Client: What surface of the target does this nanobody cover?

Consultant: A mostly helical patch on a HicB family antitoxin from a Chitinophaga type II toxin-antitoxin system, where aromatic and aliphatic side chains lie among charged ones. Every structure and outcome here reflects how a computational model sees the interface, and none is a laboratory measurement.

Client: Here is the target: MENSVVKKKPKARKPKRSKAYLFSPKVINGKDRQYVFNFPLLSVMTKENGQYMIENDMLAIIGVGRTRAEVAQDFADVFDDIYQWYNELPEDQLTPKMLRTKTILNNTIKSVIVAP

And the starting nanobody: DVQLVESGGGLVQPGGSLRLSCAASGFTFSRYNMGWFRQAPGKEREFIGGIFYVEDDTYYAVSVKGRFTISRDNSKNTLYLQMNSLRPEDTAVYYCAALKGARLEDIGGYDYWGQGTLVTVSS

Modelled complex:
């Protein structure tokens, strides 16, 4: 999409008539932890040519998959990655966009439950 | 089964430009962060820059910032390095590498490595 100062994406523009659905989980399961949100994580799911996409513009997360279960899991995997990265990296290695995302993540999450 | 193959290296005059490609196969390219490294004769392999798979955010070593640009094309499973304003000290074997973690500069954390492509900057 656009790797620019402006928002994001390598250039998949949406079709003129979008088949869009609300995807708003209250909980996301990562590899070894569960994220519980203060409010449902409002995101948009679209389907085009047999493929699902879930996009959350606020967090700059895009998941893809061939089934609803697969795209939900892919979205969860990306969420899990960026949470761990942004909390692992020294702040001098985070771009201004990444720092904003880290703040949003931390404000959106009510609790993180780590498996024993 | 996993492969990273660099191409585009060669001889170039100081001040010139060169574009390297890194073709990936055998893993889910779009879910890996990627790095470029180089190794000059007699020196240790050094980090040049890298790119996160989320939003294609890039990070560069000070020595190349402003001259080198990293990009990726997930539809072609290919990583790119555009090198401008080349200098003799840029002469090295250039490697691409794939990382599941976030520390782009941590050479020991990379999961997969290419074989390298030689770039020679000489008059």
């Amino acid at each position: 999409m656009e790797n620019s100062v402006v928002k994001k994406k390598p250039k998949a523009r949406k079709p003129k008539r979008s088949k869009a659905y609300l995807f708003s989980p209250k909980v996301i399961n990562g590899k070894d932890r569960q994220y519980v949100f203060n409010f449902p994580l409002l995101s948009v799911m679209t389907k085009e040519n047999g493929q699902y996409m879930i996009e959350n513009d606020m967090l700059a997360i895009i998941g893809v998959g061939r089934t609803r279960a697969e795209v939900a899991q892919d979205f969860a995997d990306v969420f899990d990655d960026i949470y761990q990265w942004y909390n692992e990296l020294p702040e001098d290695q985070l771009t201004p966009k990444m720092l904003r995302t880290k703040t949003i993540l931390n404000n959106t999450i009510k609790s993180v439950i780590v498996a024993p | 089964d996993v492969q990273l193959v660099e191409s585009g290296g060669g001889l170039v005059q100081p001040g010139g430009s060169l574009r390297l490609s890194c073709a990936a196969s055998g893993f889910t390219f779009s879910r890996y962060n990627m790095g470029w490294f180089r190794q000059a004769p007699g020196k240790e392999r050094e980090f040049i820059g890298g790119i996160f798979y989320v939003e294609d955010d890039t990070y560069y070593a000070v020595s190349v910032k402003g001259r080198f640009t990293i990009s990726r094309d997930n539809s072609k499973n290919t990583l790119y390095l555009q090198m401008n304003s080349l200098r003799p000290e840029d002469t090295a074997v250039y490697y691409c590498a794939a990382l599941k973690g976030a520390r782009l500069e941590d050479i020991g954390g990379y999961d997969y490595w290419g074989q390298g492509t030689l770039v020679t900057v000489s008059s």

Numbering each chain sequentially, without an antibody scheme, what touches what?

Consultant: In the binder's CDR1, R31 pairs with target D74, and N33 rests on target W85. In CDR2, F52, Y53 and V54 cover the target helix around D81, I82 and W85, while E55 and D57 pair with target K97. In CDR3, A102 meets target W85 and L89, and R103 pairs with target E88.

Client: The first step is Y59H+L99K. What happens?

Consultant: Computed binding goes up, and this design becomes the reference, the best so far and the base for further swaps. In CDR2, Y59 lay against target Q93, whereas the smaller histidine only grazes target Q93, T95 and M98. Position 99 in CDR3 has no stable contact either way, but its neighbour K100 gains a backbone hydrogen bond to target W85. Neither swap can be credited alone.

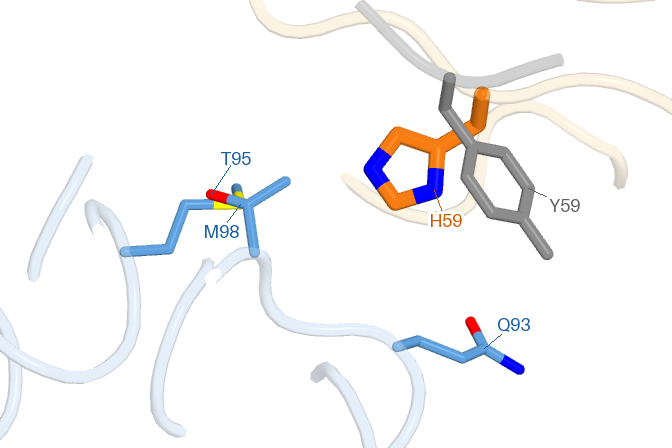
Y59H near target Q93, T95 and M98, with the old side chain gray, the new one orange and target residues blue. In every panel, a dashed line is a polar contact in that particular model; only those that persist from model to model count as bonds in the text.

Client: What about N33Y in CDR1?

Consultant: It is a far poorer predicted binder, so the reference stays. The asparagine sat against target W85, and with tyrosine the nanobody cannot be placed reliably. There is probably too little room for a large ring.

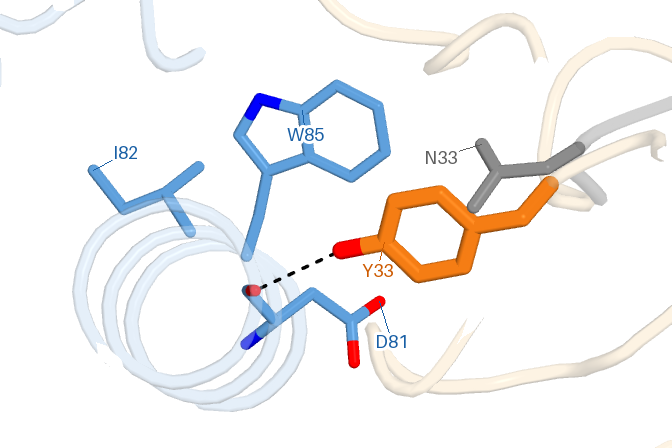
N33Y beside target D81, I82 and W85.

Client: And R31N, in the same loop?

Consultant: Computed binding drops sharply, and the swap is discarded. R31 formed a salt bridge with target D74, hydrogen-bonded to the backbone of target I62 and leaned on target V78. The variant has no dependable placement, plausibly because asparagine lacks both the charge and the reach.

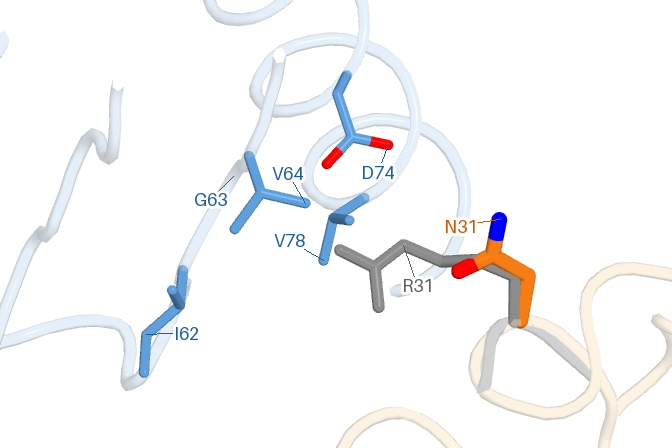
R31N laid onto the earlier pose, with target I62, D74 and V78.

Client: How does D57T+R103E fare?

Consultant: The pair is predicted to be strongly deleterious and is dropped. Binder D57 rested on target T95 and M98, while binder R103 held target E88 through a salt bridge and a hydrogen bond to its backbone. No convincing complex remains. Putting an acid opposite that glutamate is a likely cause, though D57T may contribute.

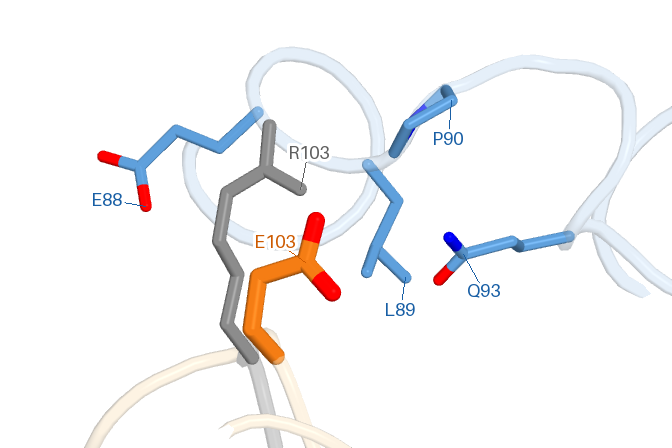
R103E near target E88, L89, P90 and Q93.

Client: What does I107P in CDR3 do?

Consultant: It gives a better predicted binder, which becomes the reference. Neither side chain touches the target consistently, and binder D57 loses its packing against target M98, so the contacts do not explain the gain. Proline might stiffen the loop in a useful shape.

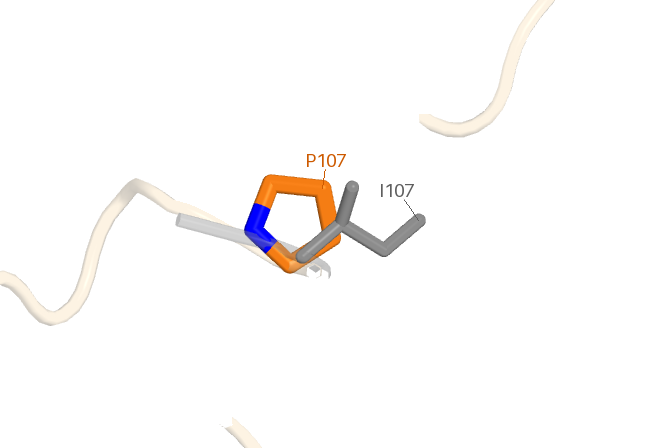
I107P, with no target residue close enough to draw.

Client: What comes of E55N+H59Y in CDR2?

Consultant: Computed binding falls a long way, and neither swap is kept. E55 lay against target A60 and formed a salt bridge with target K97, but asparagine merely brushes both. The restored tyrosine hardly reaches target Q93, and binder R103 loses its packing against target E88. The missing charge is my main suspect, although this step does not isolate it.

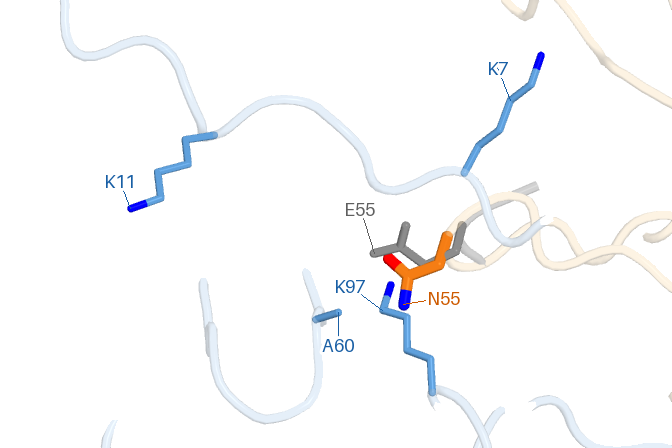
E55N with target K7, K11, A60 and K97.

Client: And R31Q+D57I?

Consultant: This is a much poorer predicted binder, and the reference holds. D57 was only skimming target M98, whereas R31 engaged target I62, D74 and V78. The variant finds no trustworthy pose. As with R31N, a neutral amide seems unable to replace arginine, though the isoleucine could also do harm.

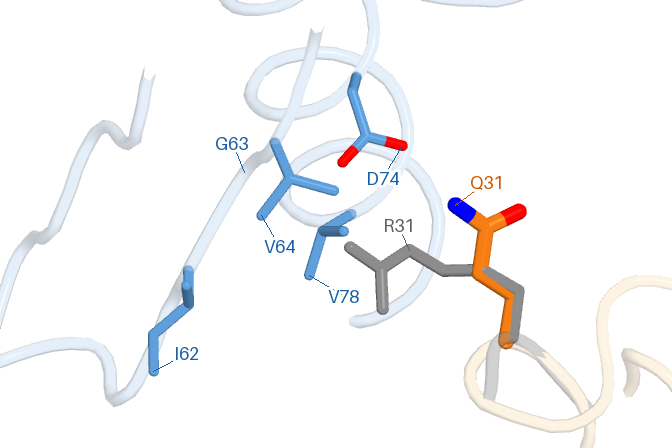
R31Q laid onto the earlier pose, with target I62, D74 and V78.

Client: What is the result of E55D+H59V?

Consultant: It is predicted to be highly deleterious and is set aside. E55 reached target A60 and K97, and H59 lightly touched target Q93, T95 and M98; afterwards the binder's position is uncertain. Aspartate keeps the charge but is one carbon shorter, so reach may matter, unless the valine is responsible.

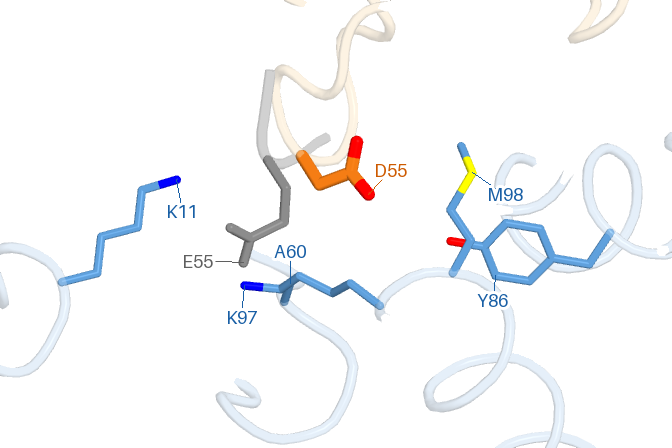
E55D laid onto the earlier pose, with target A60, Y86, K97 and M98.

Client: How about G108E in CDR3?

Consultant: It is predicted to be roughly neutral, and the reference keeps its glycine. Neither residue makes a lasting contact with the target, which may be why the added charge matters little.

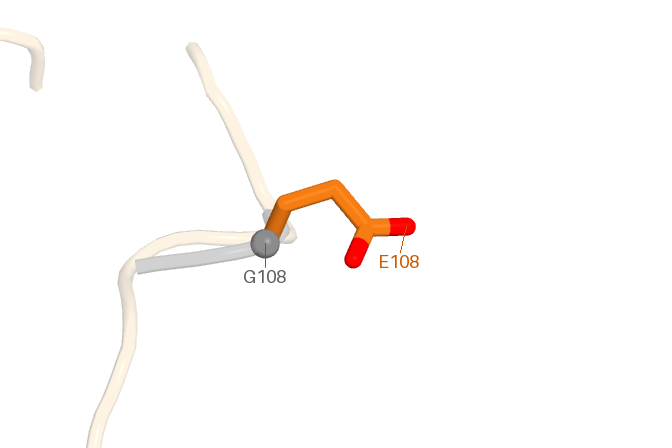
G108E, with no target residue near enough to show.

Client: What happens with N33S?

Consultant: Computed binding rises, and this is the new reference. Serine gives up the asparagine's contact with target W85, and the binder shifts. Its F52 gains packing against target D81 and I82, and its D57 gains a hydrogen bond to target W85. In exchange, binder R31, F52 and Y53 lose packing against target V78, M98 and W85, respectively. Taken with N33Y, this suggests that a small side chain here lets CDR2 settle more favorably.

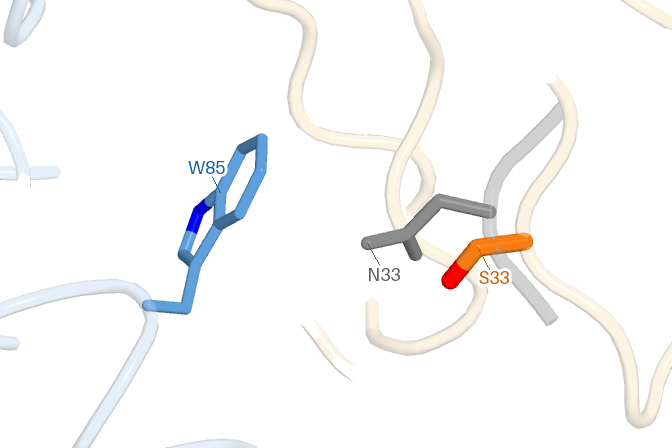
N33S beside target W85.

Client: And R103Q in CDR3?

Consultant: That is a poorer predicted binder, so arginine stays. In the reference, R103 lies along target Q84 and forms a salt bridge with target E88, despite the like charge of target R33 nearby. Glutamine hydrogen-bonds to E88 instead, and binder H59 gains packing against target Q93. Apparently, relieving the repulsion does not repay the lost salt bridge and packing.

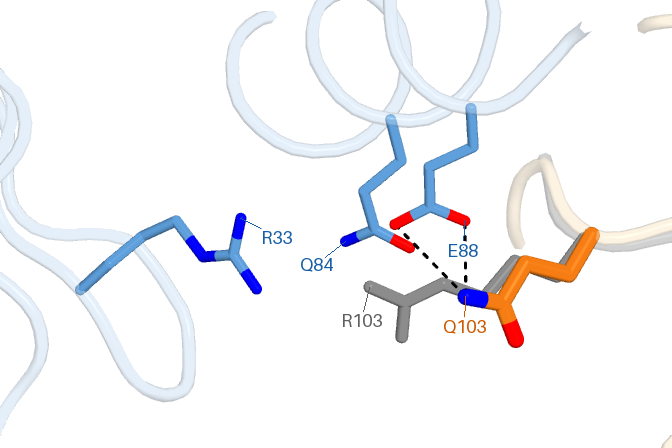
R103Q with target R33, Q84 and E88.

Client: What does V54I in CDR2 give?

Consultant: Computed binding goes down steeply, and valine is retained. V54 sat against target I82, but isoleucine only grazes target Y86, K97 and T101, with the binder in a different pose. The fit seems too close to accept even one extra carbon.

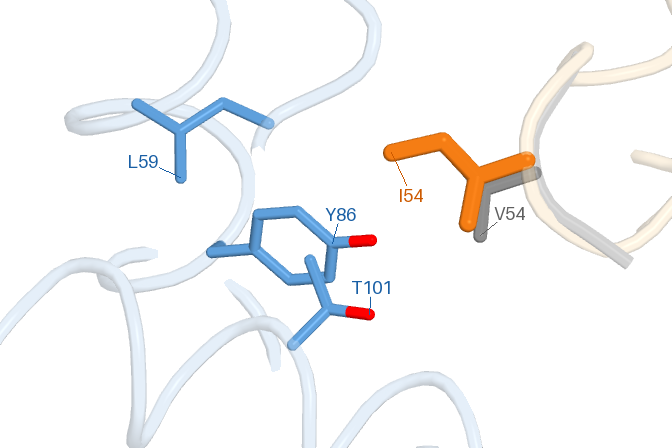
V54I with the old binder laid onto the new pose, near target L59, Y86 and T101.

Client: And its neighbour, with Y53L?

Consultant: The swap is predicted to be severely deleterious and is not kept. Y53 both rested against target D81 and hydrogen-bonded to it, and with leucine no reliable pose emerges. Leucine has neither the ring nor the hydroxyl, so it probably suits this acidic spot poorly.

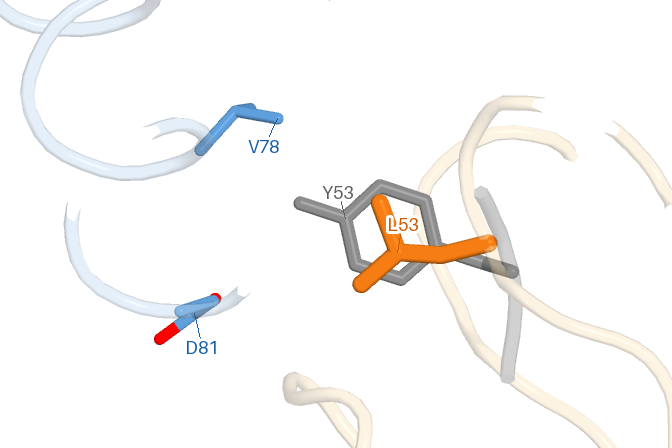
Y53L near target V78 and D81.

Client: How does E55G+H59Y turn out?

Consultant: It makes a far poorer predicted binder, leaving the reference unchanged. Glycine trades the contact with target A60 and the salt bridge to target K97 for a backbone hydrogen bond to that lysine. H59 by now lies against target W85 and L89 and hydrogen-bonds to target Q93, while tyrosine holds none of these. As the pose shifts, binder R31 gains packing against target V64 and V78, and binder F52 against target Y86, but F52 and Y53 both let go of target D81. Either swap could account for the decline.

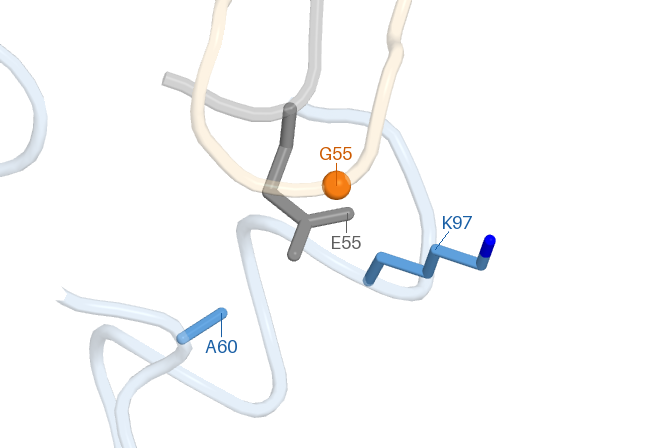
E55G with target A60 and K97.

Client: What about V54I+L104I?

Consultant: Computed binding is much lower, and both swaps are dropped. Binder position 54 again leaves target I82, this time settling against target Y86, K97 and T101, with a backbone hydrogen bond to K97. In CDR3, position 104 loses its contact with target W85, and in the shifted pose binder E55 no longer rests on target A60. V54I was already costly alone, so the effect of L104I is unclear.

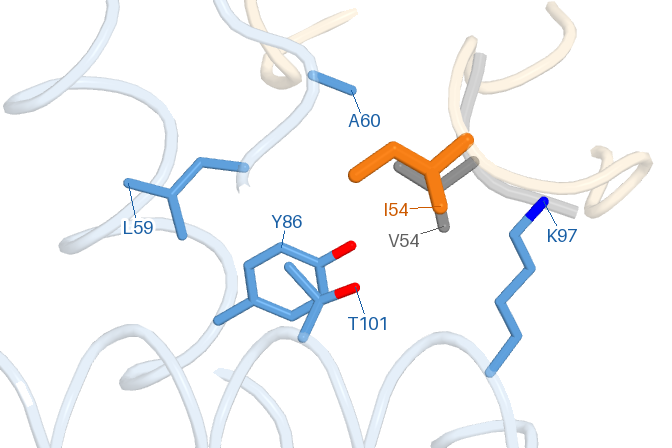
V54I with the old binder laid onto the new pose, near target A60, Y86, K97 and T101.

Client: And Y53L+T58S?

Consultant: Together they are predicted to be strongly deleterious, and the reference stands. Y53 held target D81, while T58, also in CDR2, only brushed target W85. The variant cannot be positioned with confidence. Y53L did the same alone, so this says little about the serine.

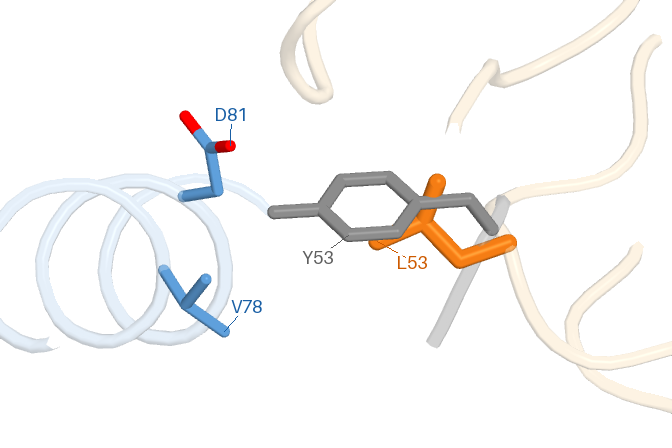
Y53L laid onto the earlier pose, with target V78 and D81.

Client: Which design is best overall?

Consultant: The one carrying N33S+Y59H+L99K+I107P, a far better predicted binder than the start, with a confidently modelled interface. Its sequence is: DVQLVESGGGLVQPGGSLRLSCAASGFTFSRYSMGWFRQAPGKEREFIGGIFYVEDDTHYAVSVKGRFTISRDNSKNTLYLQMNSLRPEDTAVYYCAAKKGARLEDPGGYDYWGQGTLVTVSS

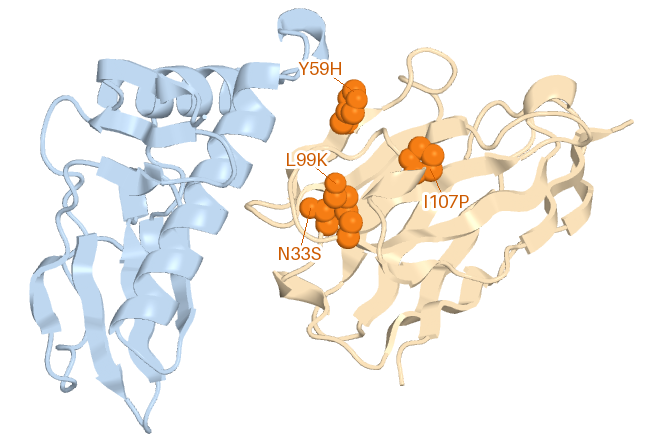
The whole final complex, with the target pale blue, the binder pale orange and the side chains that differ from the start as orange spheres.

Client: So what does this target want from a binder?

Consultant: The predictions favor a close fit over target D81, I82 and W85. The binder supplies it with aromatic F52, a hydrogen-bonding tyrosine at 53 and a compact valine at 54, while H59, A102 and L104 gather around the target's tryptophan. Binder D57 adds hydrogen bonds to target W85 and Y86 and a salt bridge to target K97.

Around that core, they favor long, complementary charged side chains: arginine at 31 for target D74 and the I62 backbone, arginine at 103 for target E88, and probably glutamate at 55 for target K97, although 55 only ever changes together with 59. They also favor a small serine at 33 and proline at 107, neither in steady contact with the target.

The changes to avoid in the binder are a bulky ring at 33, isoleucine at 54, leucine at 53, and swaps that shorten, neutralize or reverse the charged side chains at 31, 55 and 103.